Side-chain replacements in a minibinder against a DUF5666 protein

The target is a DUF5666 domain-containing protein from Candidatus Roizmanbacteria.

Target sequence: MVSLLNTHIAFSQSPTIQDEELLNEEVTQLKEKIANKVQELKETQHAIAGVVASNDEKLMVINTESRGEMEIEIDGTLTEFFEVSGSNVKEIKQEDIDNKDYVFITGPEIADSITANAVYKDISYFVFSGKIAEVNNDDYSIRIITVDKSNIVLDIESSTDVQLMDIQTLETEKIGFSKLKEGDSIHGVVKRNTLEQNQDRFSAEDLLIIPNEYFIQ

Starting binder sequence: MEEIIVLAVLSLIYKFFQKYGKKPGKPADSEEVQEDLKELKELKKKTKNKHVKFALQLLIQAVKNPNKSLATVFFFIQIAYDFIEDFLK

In silico complex, binder last:
């Protein structure tokens, strides 16, 4: 009978302790499953963009905005090469890709090296991430400091698709120039100017604005 | 429950790189696009994590306008992936 009373007290304590142990095991197992899934995704298909630094038969090197220089392995049988202008795509050959071209590359990533399934030379656009440093209402432009510390100026045109994240709902909404704000994070697709490589002023195509308040919470 | 949603989102990112990041000579079926949108919106409604919710919003943007430039499609999918990867760190 004393054992049954201690059993009742132990049940009150034991279920709590057992519940914590079971919860910790479930969290640990789930973290392992998530880590395995991330590795599976990287080894199956990944995408990266950058500027071509060198292009040899078996190896392309690109400079990326966020990861610096990356090695891209080329498979002479499997790797496909394309030239992209907006939504238009045509097949090209590896030798049609020159240094300083902008490329999107898809393929498995193993040990920080990508084996290319496809290389897309984009002659119309490039992508960037950064922060709005200045808003110029006089000419509808903004100055951006990119994550790689470059300064670019973006012209915001009537055709530019500007999406702002609502920090309450976490949905995006289309906005106009008047809601662009210094200090906000910005990610975008901009039109290349293939005539002048050192130009730092571009026409914006698509912009995603993440209010600075999102990161402060 | 959030962990199940994260696994589903990762699977969708992988699927969308395959489906929407392949050679863009084959347009998405409008019924297939609507099925993808429905799944994304349901997951977004269920999750409480701001990174996962925002990643789902970016995938919605990538899917609902599949005829945008390849740069725009890759842009949305890549940022969504980055937000999920940051959540896992």
């Amino acid at each position: 009978m004393v054992s049954l009373l201690n059993t009742h007290i132990a049940f009150s304590q034991s279920p709590t302790i057992q519940d914590e142990e079971l919860l910790n095991e479930e969290v640990t197992q789930l973290k392992e499953k998530i880590a395995n899934k991330v590795q599976e995704l990287k080894e199956t298909q990944h995408a990266i963009a950058g500027v071509v630094a060198s292009n040899d038969e078996k190896l392309m090197v690109i400079n990326t905005e966020s990861r610096g220089e990356m090695e891209i392995e080329i498979d002479g049988t499997l790797t496909e090469f394309f030239e992209v202008s907006g939504s238009n795509v045509k097949e090209i050959k590896q030798e049609d890709i020159d240094n300083k071209d902008y490329v999107f590359i898809t393929g498995p990533e193993i040990a920080d090296s990508i084996t290319a399934n496809a290389v897309y030379k984009d002659i119309s656009y490039f992508v960037f991430s950064g922060k709005i440093a200045e808003v110029n209402n006089d000419d509808y432009s903004i100055r951006i400091i990119t994550v790689d510390k470059s300064n670019i100026v973006l012209d915001i045109e009537s055709s530019t698709d500007v999406q702002l994240m609502d920090i309450q709902t976490l949905e995006t909404e289309k906005i106009g120039f008047s809601k662009l704000k210094e200090g906000d994070s910005i990610h975008g697709v901009v039109k290349r100017n293939t005539l002048e490589q050192n130009q730092d002023r571009f026409s914006a195509e698509d912009l995603l604005i993440i209010p600075n308040e999102y990161f402060i919470q | 429950m959030e962990e199940i949603i994260v696994l589903a989102v990762l699977s969708l990112i992988y699927k969308f790189f395959q489906k929407y990041g392949k050679k863009p000579g084959k347009p998405a079926d409008s019924e297939e696009v609507q099925e993808d949108l429905k799944e994304l919106k349901e997951l977004k409604k269920k999750t409480k994590n701001k990174h996962v919710k925002f990643a789902l919003q970016l995938l919605i943007q990538a899917v609902k306008n599949p005829n945008k430039s390849l740069a725009t499609v890759f842009f949305f999918i890549q940022i969504a992936y980055d937000f999920i990867e940051d959540f896992l760190k």

All structures and binding effects here are computed, and only experiments could confirm them.

In the starting binder, loop residue Lys22 grazes target Tyr120, Phe54 rests against target Met165 and Ile210, and Thr72 hydrogen-bonds to target Asp206. Is binding impaired by p.Lys22Leu, p.Phe54Tyr and p.Thr72His? No, it is predicted to be preserved, and the starting design remains the current lead. Leu22 settles against target Tyr120, Tyr54 adds target Tyr214, and His72 retains the hydrogen bond. The new side chains probably do much the same jobs as the old.

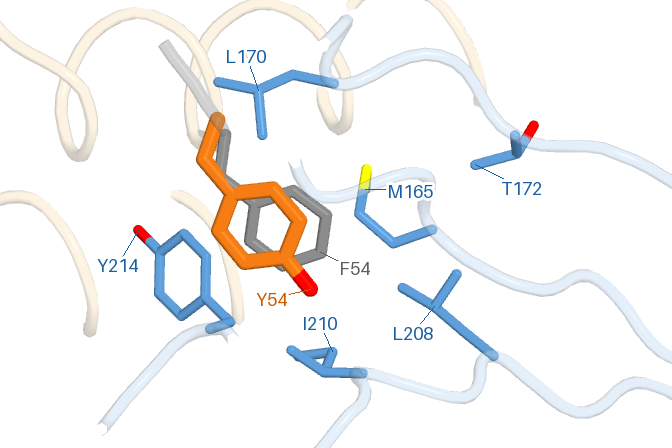
The binder's p.Phe54Tyr, with the old side chain gray, the new one orange, and target residues including Met165, Ile210 and Tyr214 blue. Here and below, any dashes link polar atoms that lie close in one sampled model; some don't hold up in repeat predictions, and the text doesn't count them.

Binder Leu10 touches target Lys37 and Val38, Lys44 hydrogen-bonds to the backbone of target Leu170, and Phe74 lies on target Phe104, Thr106 and Tyr120. Are p.Leu10Lys, p.Lys44Arg and p.Phe74Val harmful or helpful together? Harmful, the prediction suggests. No reliable bound arrangement emerges, so contacts cannot explain why. Adding charge at a nonpolar contact and removing an aromatic ring are both plausible costs.

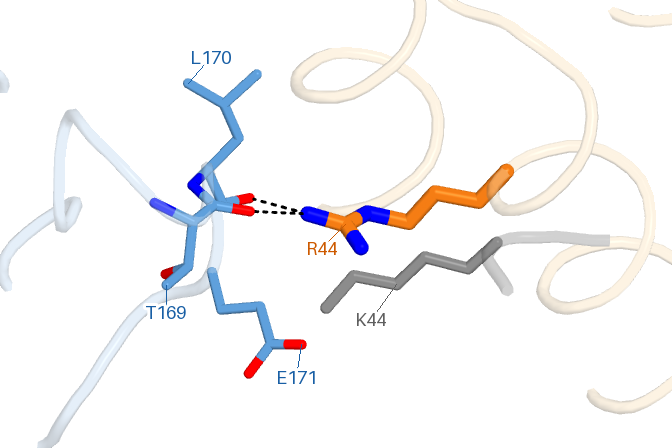
The binder's p.Lys44Arg, with target Thr169, Leu170 and Glu171.

Binder Leu7 meets Lys33, Ile34 and Lys37 on a target helix, Lys23 skims target Tyr120, and Phe74 covers the strands around target Phe104. What do p.Leu7Trp, p.Lys23Met and p.Phe74Gly do to affinity? They greatly reduce predicted affinity. Again the binder cannot be placed with confidence. Glycine removes the ring and may weaken the binder's fourth helix, though the bulky tryptophan could also contribute.

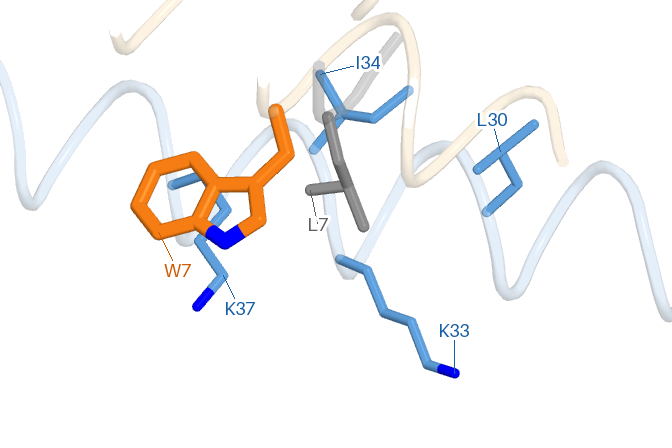
The binder's p.Leu7Trp, with target Leu30, Lys33, Ile34 and Lys37.

Binder Leu7 lies along that target helix, while in the binder's loops Pro24 touches target Val89 and Ser69 touches target Gly86 and Tyr125. How should complex formation respond to p.Leu7Tyr, p.Pro24Leu and p.Ser69Tyr? It is predicted to be about unaffected, so the current lead stays. Tyr7 keeps only target Lys37, Leu24 scarcely reaches target Val89, and Tyr69 meets target Tyr125 and Glu205. Added packing elsewhere may offset lost bonds to target Gly86, Asp161 and Leu170.

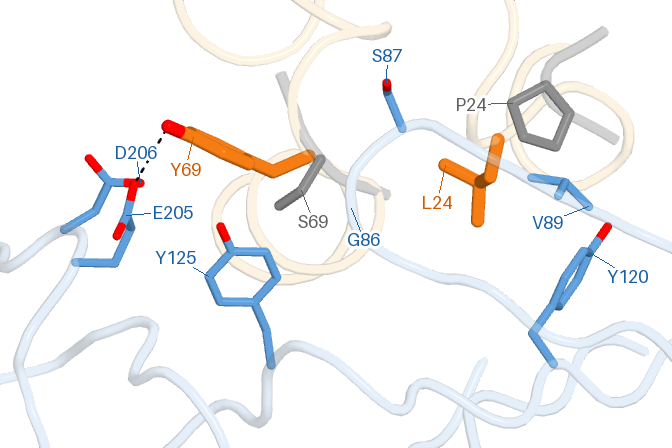
The binder's p.Ser69Tyr and p.Pro24Leu, with target Gly86, Val89, Tyr125 and Glu205.

Binder Glu3 touches target Leu30, Leu7 spans target Lys33, Ile34 and Lys37, and Phe54, in the third helix, meets target Met165 and Ile210. Gain, loss or no change from p.Glu3Lys, p.Leu7Val and p.Phe54Ile? A predicted loss. Lys3 keeps its partner, but Val7 reaches only target Ile34, and Ile54 trades target Ile210 for Tyr214, which loses its hydrogen bond to binder His51. The smaller side chains may fill these surfaces less well.

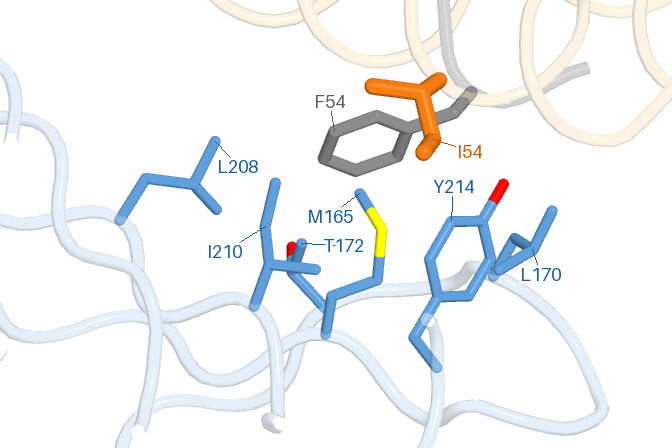
The binder's p.Phe54Ile, with target Met165, Ile210 and Tyr214.

Binder Pro66 sits in the loop before the fourth helix and has no lasting contact with the target. Is binding impaired by p.Pro66Leu? Not at all; it is predicted to be enhanced, and this design becomes the current lead. Leu66 makes no consistent contact either, while binder Lys50 loses a hydrogen bond and Phe74 leaves target Tyr120. The contacts do not explain the gain, although removing proline's backbone constraint might let the loop settle better.

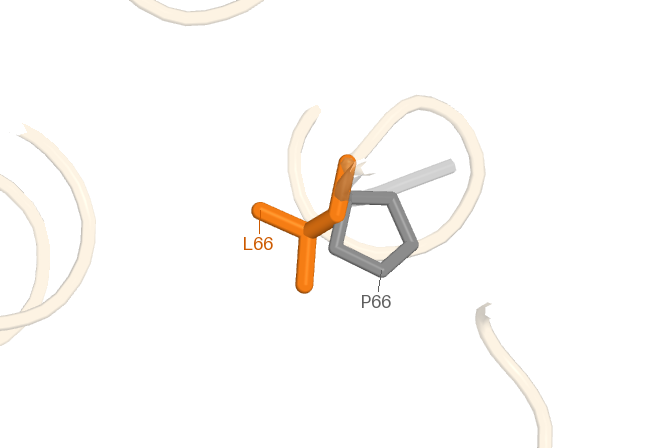
The binder's p.Pro66Leu, with no target residue near enough to draw.

Binder Leu58 rests on target Leu208, Lys68 forms salt bridges with target Asp161 and Asp206, and Phe74 now covers target Ala47, Ile48, Ala49 and Phe104. Are p.Leu58Glu, p.Lys68Arg and p.Phe74Leu harmful or helpful? Harmful, according to the prediction. The binder shifts, with Glu58 hydrogen-bonding to target His187, Arg68 pairing with target Glu205 and Asp206, and Leu74 keeping target Ala47 and Phe104. The new polar contacts may not repay the cost of lost packing and a charge near a nonpolar patch.

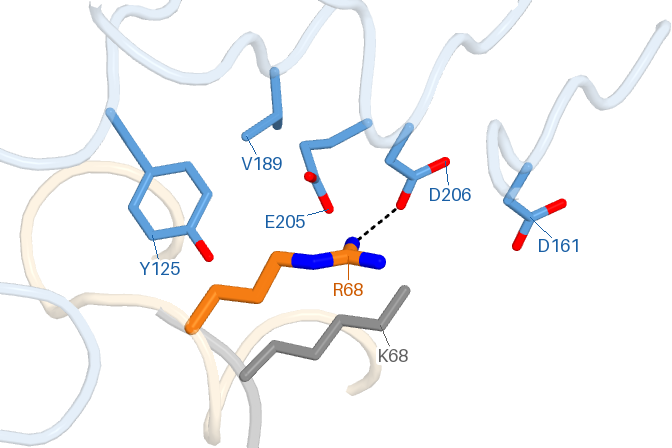
The binder's p.Lys68Arg, with target Tyr125, Asp161, Glu205 and Asp206.

Binder Lys22 brushes target Tyr120, Phe75 lies across target His187, Gly188, Val189 and Leu208, and Tyr81 touches target His46. What do p.Lys22Met, p.Phe75Val and p.Tyr81Val do to affinity? They leave predicted affinity about where it is and are not kept. Val75 touches only target Val127, and Val81 loses steady contact. Met22 reaches target Thr106 and bonds through its backbone to target Tyr120, which, with new packing elsewhere, may compensate for the missing rings.

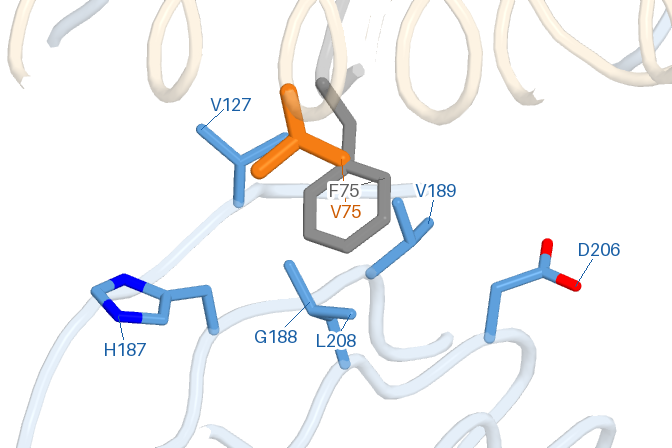
The binder's p.Phe75Val, with target Val127, His187, Val189 and Leu208.

Binder Lys22 still brushes target Tyr120, Gln61 hydrogen-bonds to target Gln163, and Ile79 contacts target His187 and Leu208. What would you predict for complex formation with p.Lys22Pro, p.Gln61Leu and p.Ile79Thr? It is predicted to be favoured, and all three replacements enter the current lead. Pro22 nestles against target Tyr120 and takes over the backbone hydrogen bond from binder Gly21. Leu61 and Thr79 make only glancing contacts. A better-seated loop may be responsible, but this trial cannot assign the credit.

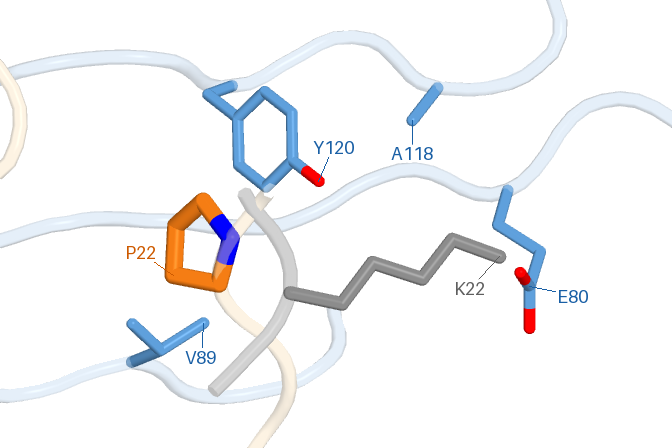
The binder's p.Lys22Pro, with target Val89, Ala118 and Tyr120.

Binder Phe17 touches target Ala47, Pro22 holds target Tyr120, and Phe74 meets target Ala47 and Phe104. Gain, loss or no change from p.Phe17Trp, p.Pro22Phe and p.Phe74His? A predicted gain, and the current lead takes all three. Trp17 spans target His46 and Ala47, Phe22 gives up the hydrogen bond but covers target Ala47, Thr106 and Tyr120, and His74 stays against target Phe104. Broader aromatic coverage of these strands is a likely reason, though no replacement is tested alone here.

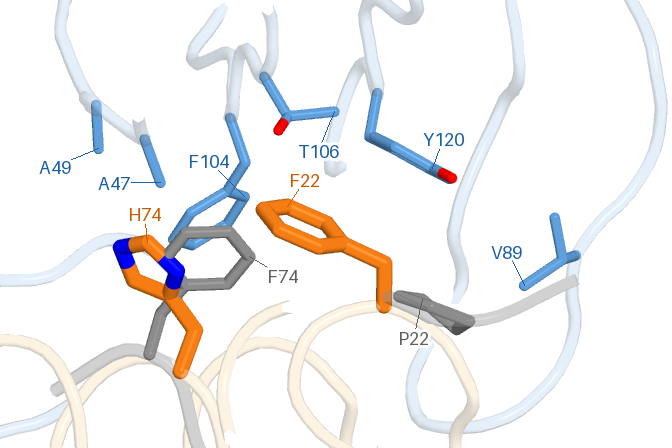
The binder's p.Pro22Phe and p.Phe74His, with target Ala47, Phe104, Thr106 and Tyr120.

In the binder's fourth helix, Tyr81 touches target His46, Glu85 grazes target Lys42, and Phe87 has no regular target partner. Is binding impaired by p.Tyr81Phe, p.Glu85Met and p.Phe87Trp? Yes, predicted binding is severely impaired. The binder sits differently, with Phe81 on target Ala35 and Val38 and Met85 on target Ala35. Since valine at binder position 81 is tolerated in an earlier trial, the missing hydroxyl is an unlikely explanation. A greasier helix end may instead encourage a poorer arrangement.

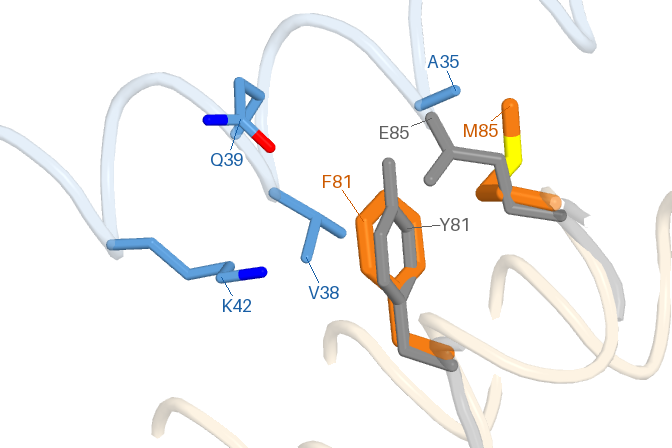
The binder's p.Tyr81Phe and p.Glu85Met, with the old binder overlaid on the new pose beside target Ala35, Val38 and Lys42.

Binder Tyr14 lies against target Leu41, Gln45 and His46, hydrogen-bonding to the last. Binder Ala71 fits against target Phe104 and Tyr125, while the binder's terminal Lys89 has no steady partner. Are p.Tyr14Glu, p.Ala71Gly and p.Lys89Gln harmful or helpful? Harmful, as modelled. Glu14 forms a salt bridge with target Lys37 but approaches the like-charged target Glu40. The binder shifts, its Trp17 loses its contacts, and its Gly71 only skims the surface. Repulsion and lost packing probably outweigh the new bridge.

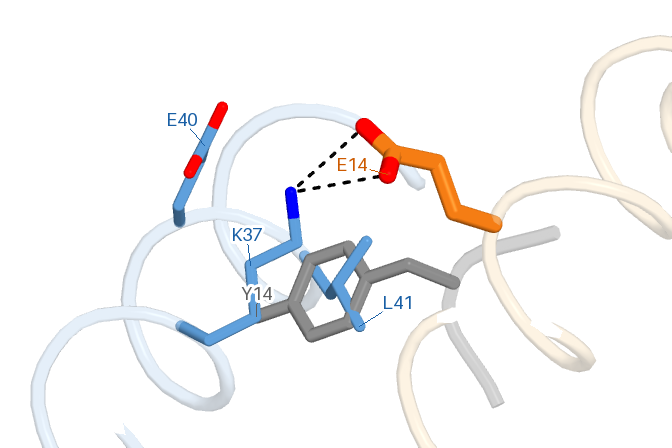
The binder's p.Tyr14Glu, with the old binder overlaid on the new pose beside target Lys37, Glu40 and Leu41.

Binder Pro27 and Ile84 make no sustained target contact, while Ala71 sits against target Phe104 and Tyr125. What do p.Pro27Asn, p.Ala71Gly and p.Ile84Val do to affinity? They are expected to reduce it. Asn27 and Val84 find no steady partners, and Gly71 hardly reaches the target. Both trials containing this glycine fare worse, suggesting that alanine's methyl group helps packing or helix stability, although neither isolates it.

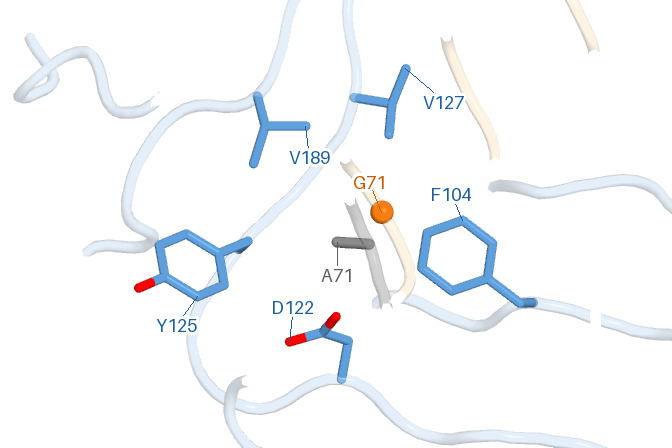
The binder's p.Ala71Gly, with target Phe104, Tyr125, Val127 and Val189.

Binder Lys53 leans on target Leu170, Lys68 pairs with target Asp161 and Asp206, and His74 touches target Phe104. How should complex formation respond to p.Lys53Glu, p.Lys68Phe and p.His74Leu? It is predicted to be strongly disfavoured. Glu53 and Leu74 keep their partners, but Phe68 meets target Asp206 without any salt bridge. The binder shifts, and its Tyr14 leaves target His46. Losing the positive charge beside an acidic patch is a likely cause, though the other replacements may share the blame.

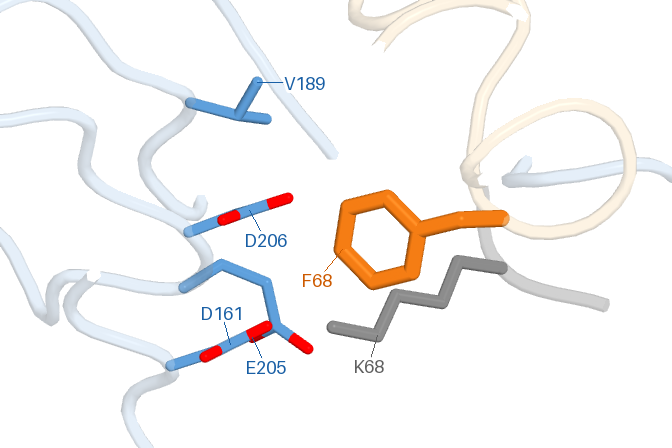
The binder's p.Lys68Phe, with target Asp161, Glu205 and Asp206.

Trp17, in the binder's first helix, covers target His46 and Ala47. Gain, loss or no change from p.Trp17Ile? A loss in predicted binding. Ile17 retains only target Ala47, and extra contacts from binder Tyr14 and Phe22 do not make up the difference. This lone replacement suggests that the broad ring provides reach that a short, branched side chain lacks.

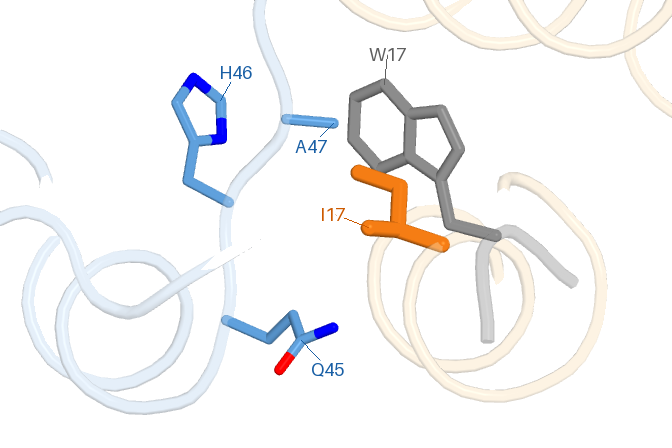
The binder's p.Trp17Ile, with target Gln45, His46 and Ala47.

The best design overall carries p.Phe17Trp, p.Lys22Phe, p.Gln61Leu, p.Pro66Leu, p.Phe74His and p.Ile79Thr. It is predicted to bind far better than the starting design, with a confidently modelled interface.

Final binder sequence: MEEIIVLAVLSLIYKFWQKYGFKPGKPADSEEVQEDLKELKELKKKTKNKHVKFALQLLILAVKNLNKSLATVHFFIQTAYDFIEDFLK

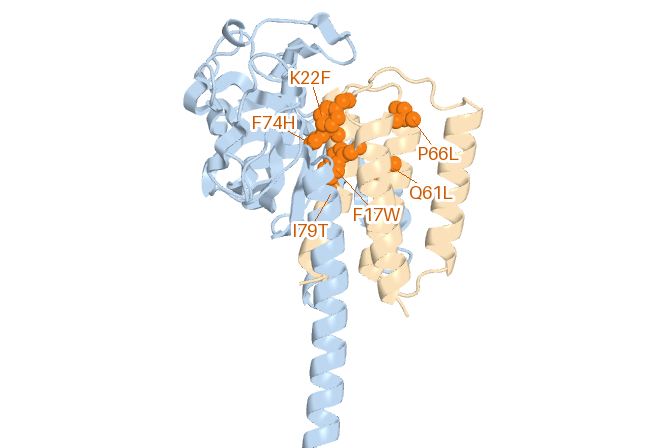
The whole final complex, with the target pale blue, the binder pale orange, and side chains that differ from the start as orange spheres.

Against this target, the predictions favour aromatic coverage of the strands bearing target His46, Ala47, Phe104, Thr106 and Tyr120. Binder Tyr14, Trp17, Phe22 and His74 supply it, with the most direct evidence for Trp17. They also favour a small methyl group at binder position 71, lysine at 68 facing target Asp161 and Asp206, and leucine over proline at 66. Nonpolar contacts extend the interface: binder Leu7 and Leu10 lie along the target helix, while binder Phe54, Leu58 and Phe75 gather around target Leu208. Tyrosine at binder position 54 and valine at 75 are tolerated in the combinations tried.

The predictions argue against glycine at binder position 71, ringless side chains at 17, 54 or 74, charges at 10, 14 or 58, arginine or phenylalanine at 68, and a greasier end to the fourth helix. Except at position 17, these cautions come from combined replacements, so each one's share of the effect remains uncertain.